Student: The target is L-rhamnose mutarotase from the Terrabacteria group.

Target sequence: MQRVAFRLRVKPERLDEYIALHAAVWPELLSDLTAAGYRNYSIFADGPDLFGYLECDDWDAAGAAMSSSDANRRWQVWMSEFLETPVDPAAGQPLNLLRQVFFLE

Starting minibinder sequence: STPEEREARRIRRISDRILRAAKRAGDTDTIIVAKAILRDLKEGNFEEAADIFAGLLIYLRAQ

Folding the sequences together gives this model.
Amino acid sequence: MQRVAFRLRVKPERLDEYIALHAAVWPELLSDLTAAGYRNYSIFADGPDLFGYLECDDWDAAGAAMSSSDANRRWQVWMSEFLETPVDPAAGQPLNLLRQVFFLE
Amino acid sequence: STPEEREARRIRRISDRILRAAKRAGDTDTIIVAKAILRDLKEGNFEEAADIFAGLLIYLRAQ
């Protein structure tokens, strides 16, 4: 099992919309995330600074599965309008991965 | 009319009702999402509107 954390930053003027849209994530995308093996996937916000956390058994395999998800591609294209760091939708969104420095079972 | 046009009108009608109820309740998140659906329908982005609408219904049922 792998624990993965990452950072994103939202355009401050789009933050409220970004947060609200994540209350209604597309059912097809939720299904694809689950099938790819993502578990306990949370996104936290400190103003426009976002911090994601998820668990999976194989980060590379899950990423490969998501690269073939049409729902994920459409979602990433749309979400790119909200993010300060542009992402090539065809290549997926590069994540600013964080190093784990503590864990308690 | 086509099945797609009938579904778009249904989504618009229901989203309008959700928006009015959310405004009365002060439910800011639902207001934003319902407005996004209506904007996408107006702009001809039916697939996006339908995806958001399906997600909104699931979210509201989980409240």
């Amino acid at each position: 099992m792998q624990r993965v954390a990452f950072r994103l930053r939202v355009k401050p003027e789009r933050l409220d919309e970004y947060i609200a849209l994540h209350a209604a994530v597309w059912p097809e995308l939720l299904s694809d995330l689950t099938a790819a093996g993502y578990r306990n996937y949370s996104i936290f916000a400190d103003g426009p600074d976002l911090f994601g956390y998820l668990e999976c058994d194989d980060w590379d395999a899950a990423g490969a599965a998501m690269s073939s998800s049409d729902a994920n591609r459409r979602w990433q294209v749309w979400m790119s309008e909200f993010l300060e760091t542009p992402v090539d939708p065809a290549a997926g969104q590069p994540l600013n991965l964080l190093r784990q420095v503590f864990f308690l079972e | 009319s086509t099945p797609e046009e009938r579904e778009a009108r249904r989504i618009r009608r229901i989203s309008d009702r959700i928006l009015r109820a959310a405004k009365r309740a002060g439910d800011t998140d639902t207001i934003i999402v319902a407005k996004a659906i209506l904007r996408d329908l107006k702009e001809g982005n039916f697939e996006e509107a339908a995806d958001i609408f399906a997600g909104l219904l699931i979210y509201l049922r989980a409240q």

Every structure and every verdict on binding here is computed rather than measured.

In the binder's helix 3, G55 only grazes target A24, V25 and P27. Is the G55→Y variant predicted to be a stronger binder than the starting design?

Tutor: No, weaker. The variant cannot be placed on the target with confidence, so its contacts are unknown. Probably the helix lies too close to this target loop to fit an aromatic ring. The starting design remains the incumbent.

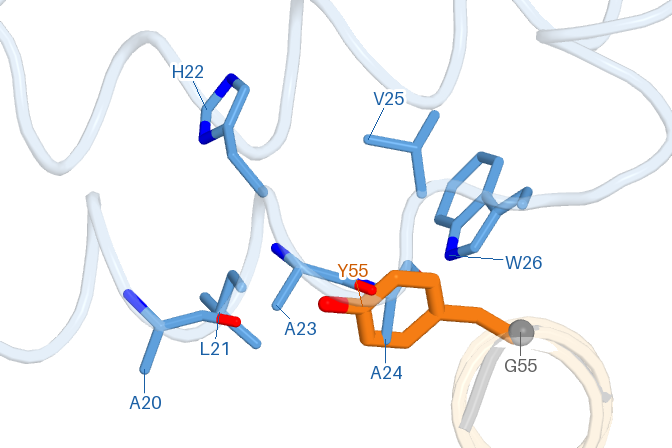
G55→Y is laid onto the starting pose beside target residues A20 to W26, with the old residue gray, the new one orange and the target's residues blue. Here and below, any dashes link polar atoms that lie close in one sampled model; some don't hold up in repeat predictions, and the text doesn't count them.

Student: Binder I52, also in helix 3, rests against target W78. What does I52→T do to the predicted strength of the complex?

Tutor: It strengthens it greatly. T52 forms a hydrogen bond with target W26, and binder E48 gains a salt bridge to target R74. Threonine keeps isoleucine's branched shape but is smaller and carries a hydroxyl, which likely gives the tryptophan a polar partner. This variant becomes the incumbent.

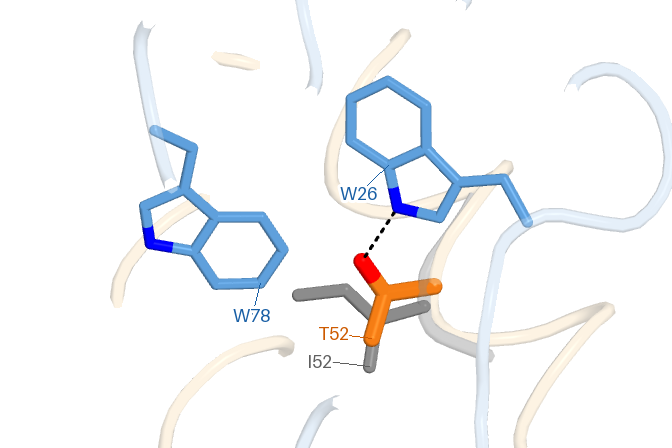
I52→T is shown with target W26 and W78.

Student: In helix 2, binder D29 lies against target A20, while binder A36 hardly reaches target L21 and W78. How is binding affected by D29→T + A36→V?

Tutor: Positively, in the prediction, and both mutations carry forward. T29 still meets A20, and V36 nestles against target E17, L21 and W78. Binder E48 loses its salt bridge, and binder R39 comes near the similarly charged target R14. Valine plausibly fills a hydrophobic hollow, though neither mutation can be credited alone.

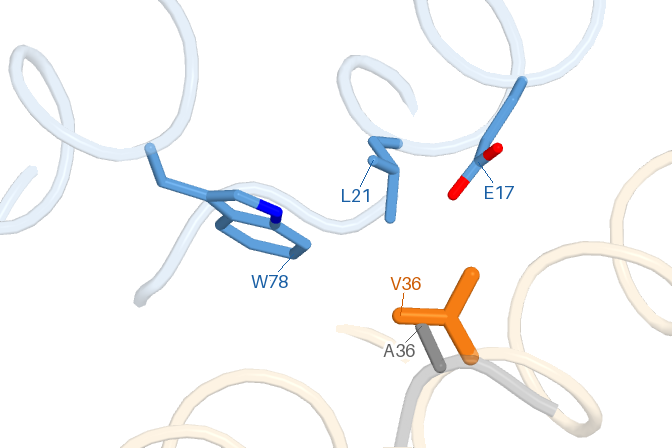
A36→V is shown with target E17, L21 and W78.

Student: In helix 3, binder D51 touches target W26, forms a salt bridge with R74 and sits near the negative E28. Binder L56 brushes target A24. I'm deciding whether to order D51→A + L56→Y. Is it expected to bind better or worse than the incumbent?

Tutor: Worse; predicted binding drops. A51 keeps the W26 contact, Y56 leans on A24, and binder I58 reaches target L30. However, binder positions 47 and 51 both lose their bridges to R74, and binder V36 parts from target E17. Either the lost charge pairing or the tyrosine's bulk could be responsible.

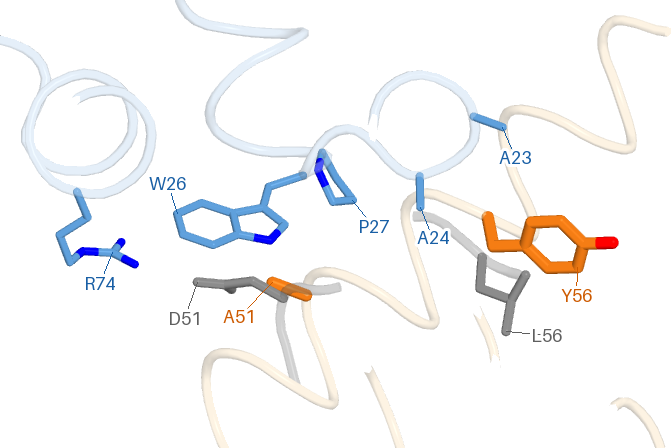
D51→A + L56→Y is shown with target A23, A24, W26, P27 and R74.

Student: Binder R39, in helix 2, forms a salt bridge with target E17 but lies near target R14. Would you classify the predicted binding after R39→H as increased, decreased or unchanged?

Tutor: Unchanged, so R39 stays. H39 has no lasting contact with the target. Losing an attraction and a repulsion together may roughly cancel out.

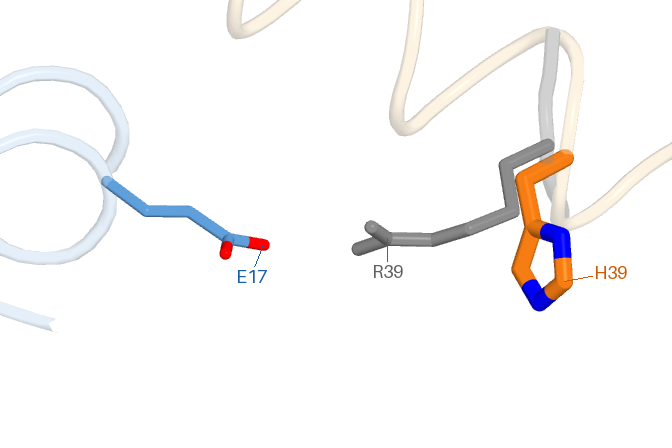
R39→H is shown with target E17.

Student: Binder V36 sits against target E17, L21 and W78, and binder D51 against target W26 and R74. Is V36→M + D51→E a stronger binder than the incumbent?

Tutor: No, it is predicted to be far weaker. M36 keeps valine's partners and extends to target F82, and E51 keeps aspartate's, but binder R39 loses its bridge to E17. That loss alone seems insufficient, given R39→H. The longer side chains may crowd the interface, though their effects can't be separated.

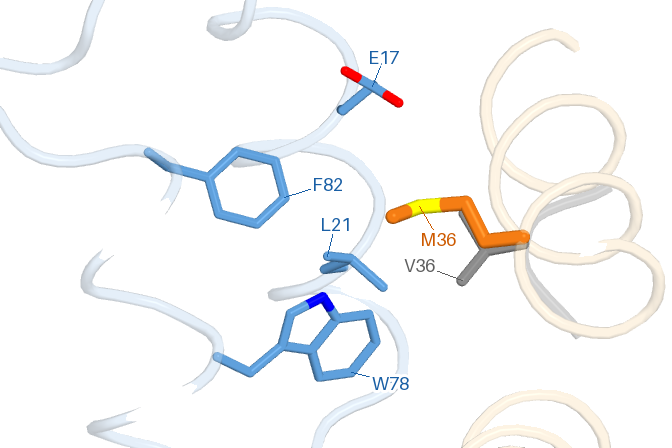
V36→M is shown with target E17, L21, W78 and F82.

Student: Binder E47, in helix 3 near target D70, forms a salt bridge with target R74, as binder D51 does. What does E47→D + D51→I do to the strength of the complex?

Tutor: It weakens the modelled complex sharply. D47 scarcely reaches R74, and I51 retains only target W26. Binder E48 leaves W26 and pairs with R74. The lost bridges or a poor fit of isoleucine might be the cause; this variant alone can't distinguish them.

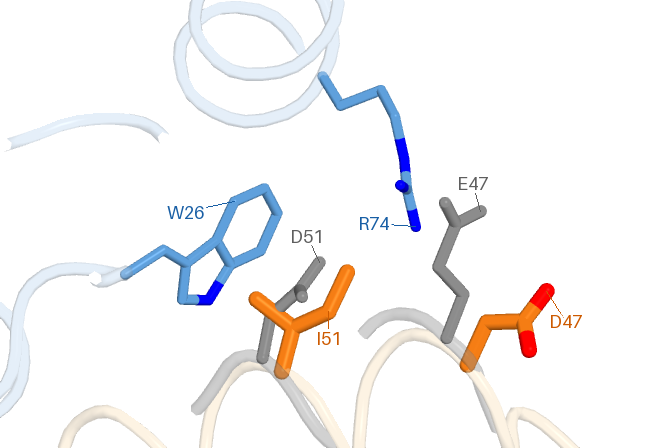
E47→D + D51→I is shown with target W26 and R74.

Student: Binder E47 is attracted to target R74 but shares a negative charge with target D70. How is predicted binding affected by reversing that charge with E47→R?

Tutor: It isn't, really, and E47 stays. R47 forms a salt bridge with D70 while lying against the positive R74. With both charges nearby, the mutation seems to trade one mixed arrangement for another.

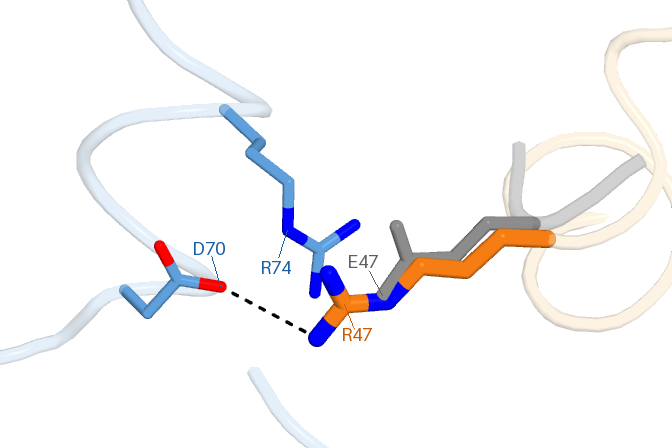
E47→R is shown with target D70 and R74.

Student: E47→D + D51→A again replaces the binder's partners for target R74. If I order it, should I expect better or worse binding than the incumbent's?

Tutor: Neither; it is predicted to be about the same, and the incumbent stands. D47 only skims R74, A51 touches target W26, and binder E48 takes up a bridge to R74. The original bridges therefore look dispensable. This variant differs from E47→D + D51→I only at position 51, which implicates isoleucine in that large drop. It also casts suspicion on L56→Y in the earlier pair.

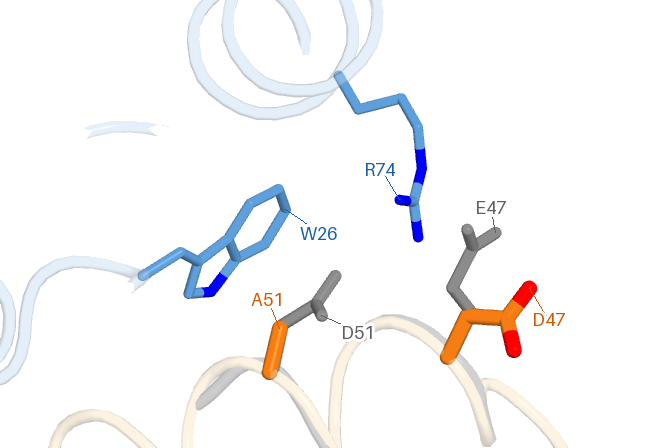
E47→D + D51→A is shown with target W26 and R74.

Student: Binder G55 lightly contacts target A23, A24, V25 and P27. With G55→S, is binding increased, decreased or unchanged?

Tutor: Decreased, and by a lot, in the prediction. S55 presses on A24 and hydrogen-bonds to the backbone of target A24, V25 and W26. Those contacts look favorable and don't explain the drop. Together with the tyrosine result, it suggests that even a small side chain disturbs the close approach that glycine allows.

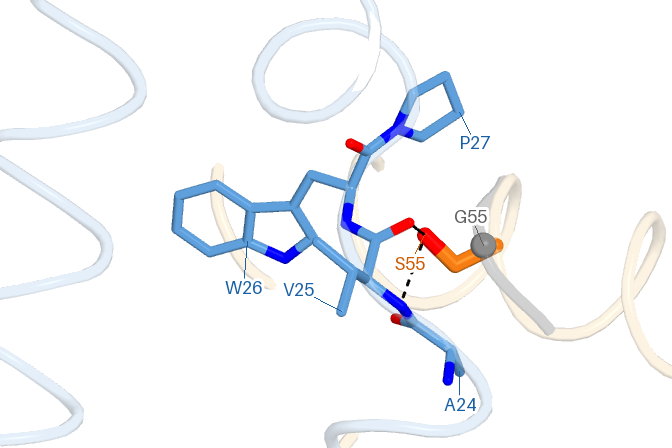
G55→S is shown with target A24, V25, W26 and P27.

Student: Binder D51 touches target W26, with its charge near target R74 and E28. Is the neutral D51→N variant a stronger binder than the incumbent?

Tutor: No, it is computed to be equivalent, so D51 stays. N51 keeps W26 and sheds both the bridge to R74 and the repulsion from E28. Binder E48 pairs with R74 instead, which may help even the balance.

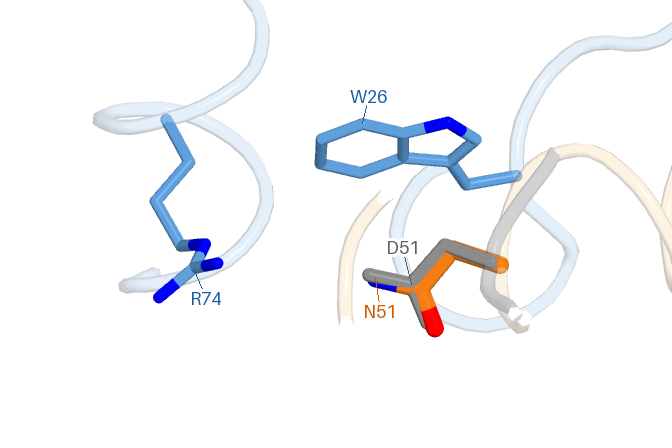
D51→N is shown with target W26 and R74.

Student: Binder T29 rests on target A20. What does T29→I do to the strength of the complex?

Tutor: Nothing notable is predicted, and T29 is kept. I29 meets the same alanine, so threonine's hydroxyl appears unnecessary, and the extra hydrophobic bulk finds no new partner.

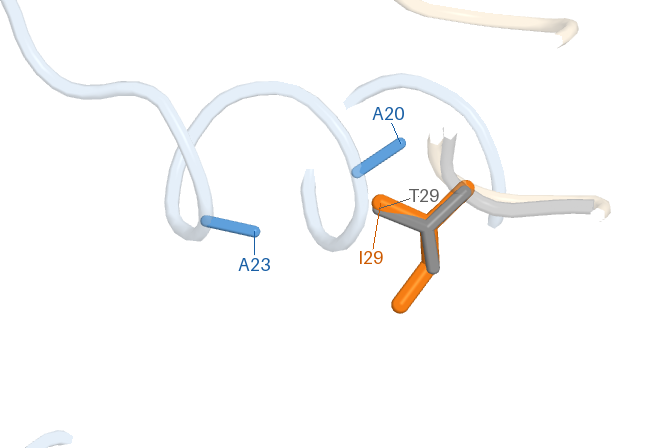
T29→I is shown with target A20 and A23.

Student: Binder R24, in helix 1, makes no consistent contact with the target. How is predicted binding affected by R24→E?

Tutor: Hardly at all, and the incumbent holds. Binder E24 doesn't engage the target either, so the charge is probably too distant to matter.

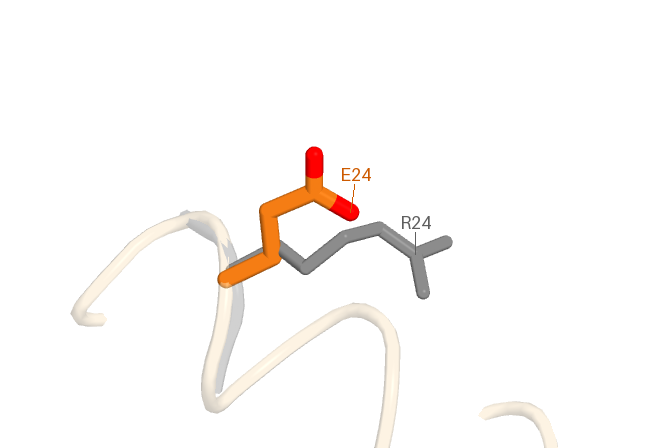
R24→E is shown on the binder, with no target residue close enough to draw.

Student: Binder E48, in helix 3, lies against target W26. I'm considering ordering E48→R. Does it bind better or worse than the incumbent?

Tutor: Better; predicted binding improves, and this becomes the incumbent. R48 contacts target W78 as well as W26. Arginine's long chain and flat, positive tip suit aromatic rings, so broader packing and perhaps a cation–π attraction could explain the gain.

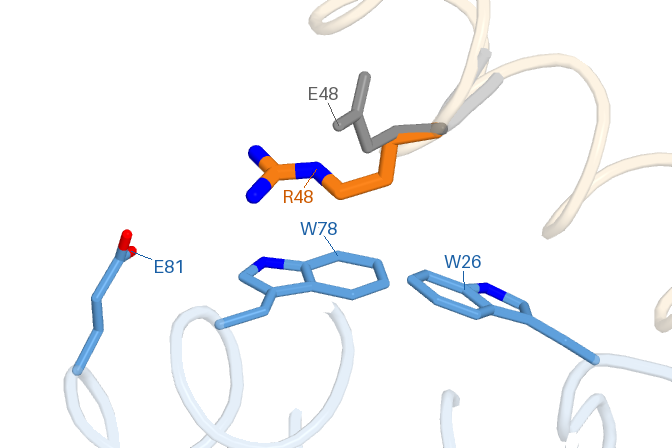
E48→R is shown with target W26, W78 and E81.

Student: Binder I32, in helix 2, touches target D16, E17 and A20. Does I32→L leave predicted binding increased, decreased or unchanged?

Tutor: Unchanged, so I32 remains. L32 keeps D16 and A20 but loses E17. Either hydrophobic shape seems to cover this stretch of target helix adequately.

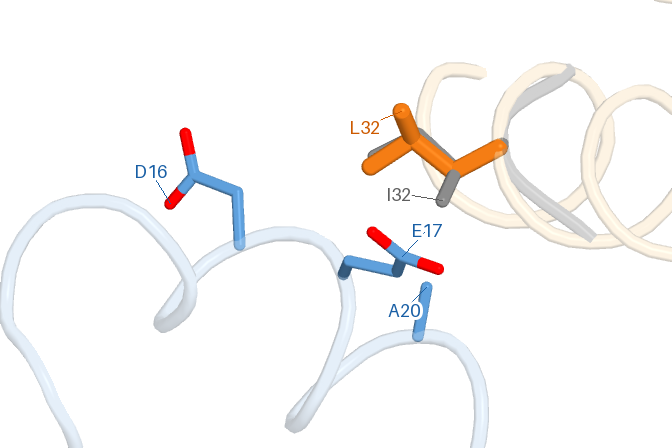
I32→L is shown with target D16, E17 and A20.

Student: Binder D51 contacts target W26 and R74, and farther along helix 3, I58 sits on target P27. Is D51→V + I58→V a stronger binder than the incumbent?

Tutor: No, the prediction is equivalent, and neither mutation is kept. V51 holds W26 without the salt bridge, V58 only grazes P27, and binder E47 lies less snugly against R74. Valine branches like isoleucine, so branching alone is unlikely to explain the trouble with I51. Size and shape may matter, although the neighboring residues also differ here.

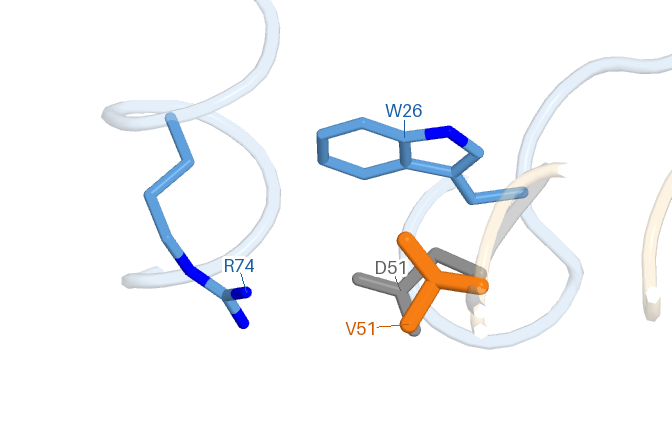
D51→V is shown with target W26 and R74.

Student: Binder Y59, in helix 3, leans on target A23. What does Y59→M do to the strength of the complex?

Tutor: Nothing notable in the prediction, so Y59 stays. M59 covers A23 too, suggesting that this contact doesn't require an aromatic ring.

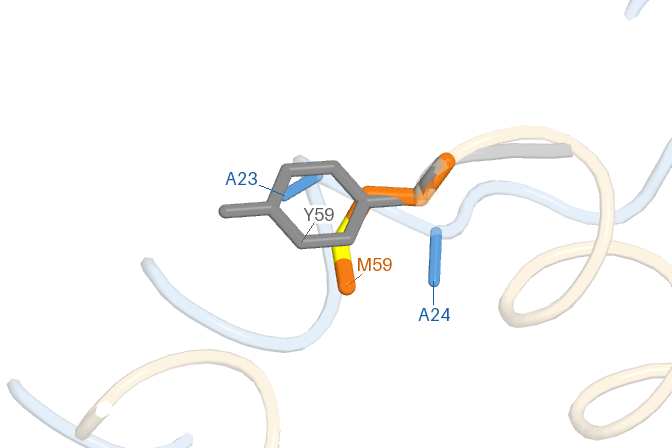
Y59→M is shown with target A23 and A24.

Student: Which design comes out best overall?

Tutor: The incumbent carrying D29→T + A36→V + E48→R + I52→T. It is predicted to bind far better than the starting design, and its interface is modelled with confidence.

Final sequence: STPEEREARRIRRISDRILRAAKRAGDTTTIIVAKVILRDLKEGNFERAADTFAGLLIYLRAQ

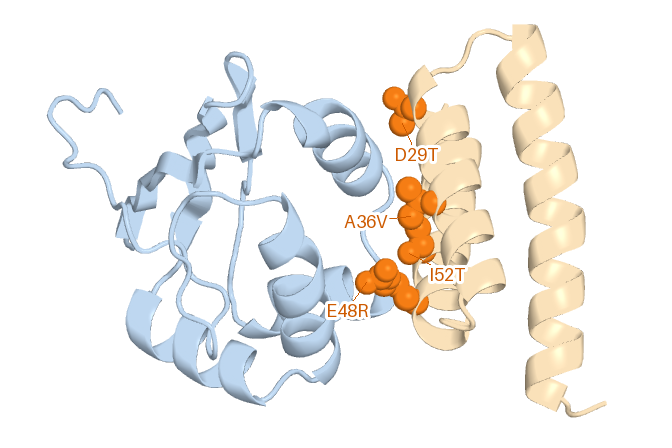
The whole final complex is shown with the target pale blue, the binder pale orange and the side chains that differ from the start as orange spheres.

Student: What does this target want from a binder?

Tutor: The predictions favor helices 2 and 3 fitting closely around target W26, W78 and the loop from A24 to W26. The clearest preferences are threonine at binder position 52, hydrogen-bonding to W26, and arginine at 48, lying against both tryptophans. A compact valine at 36 appears to suit target L21 and W78, though its gain comes paired with D29→T. Binder position 55 is best left as glycine.

Around that core, binder positions 29, 32 and 33 cover target A20, positions 54 and 58 cover target P27, and 59 covers target A23. The hydrophobic replacements tried at 29, 32, 58 and 59 change little. The salt bridges from binder 39, 47 and 51 also look replaceable.

The predictions disfavor serine or tyrosine at binder 55, isoleucine at 51 at least alongside D47, and the pairs V36→M + D51→E and D51→A + L56→Y. Several of these add contacts yet lower predicted binding, so a side chain's fit seems to matter more than how much of the target it reaches.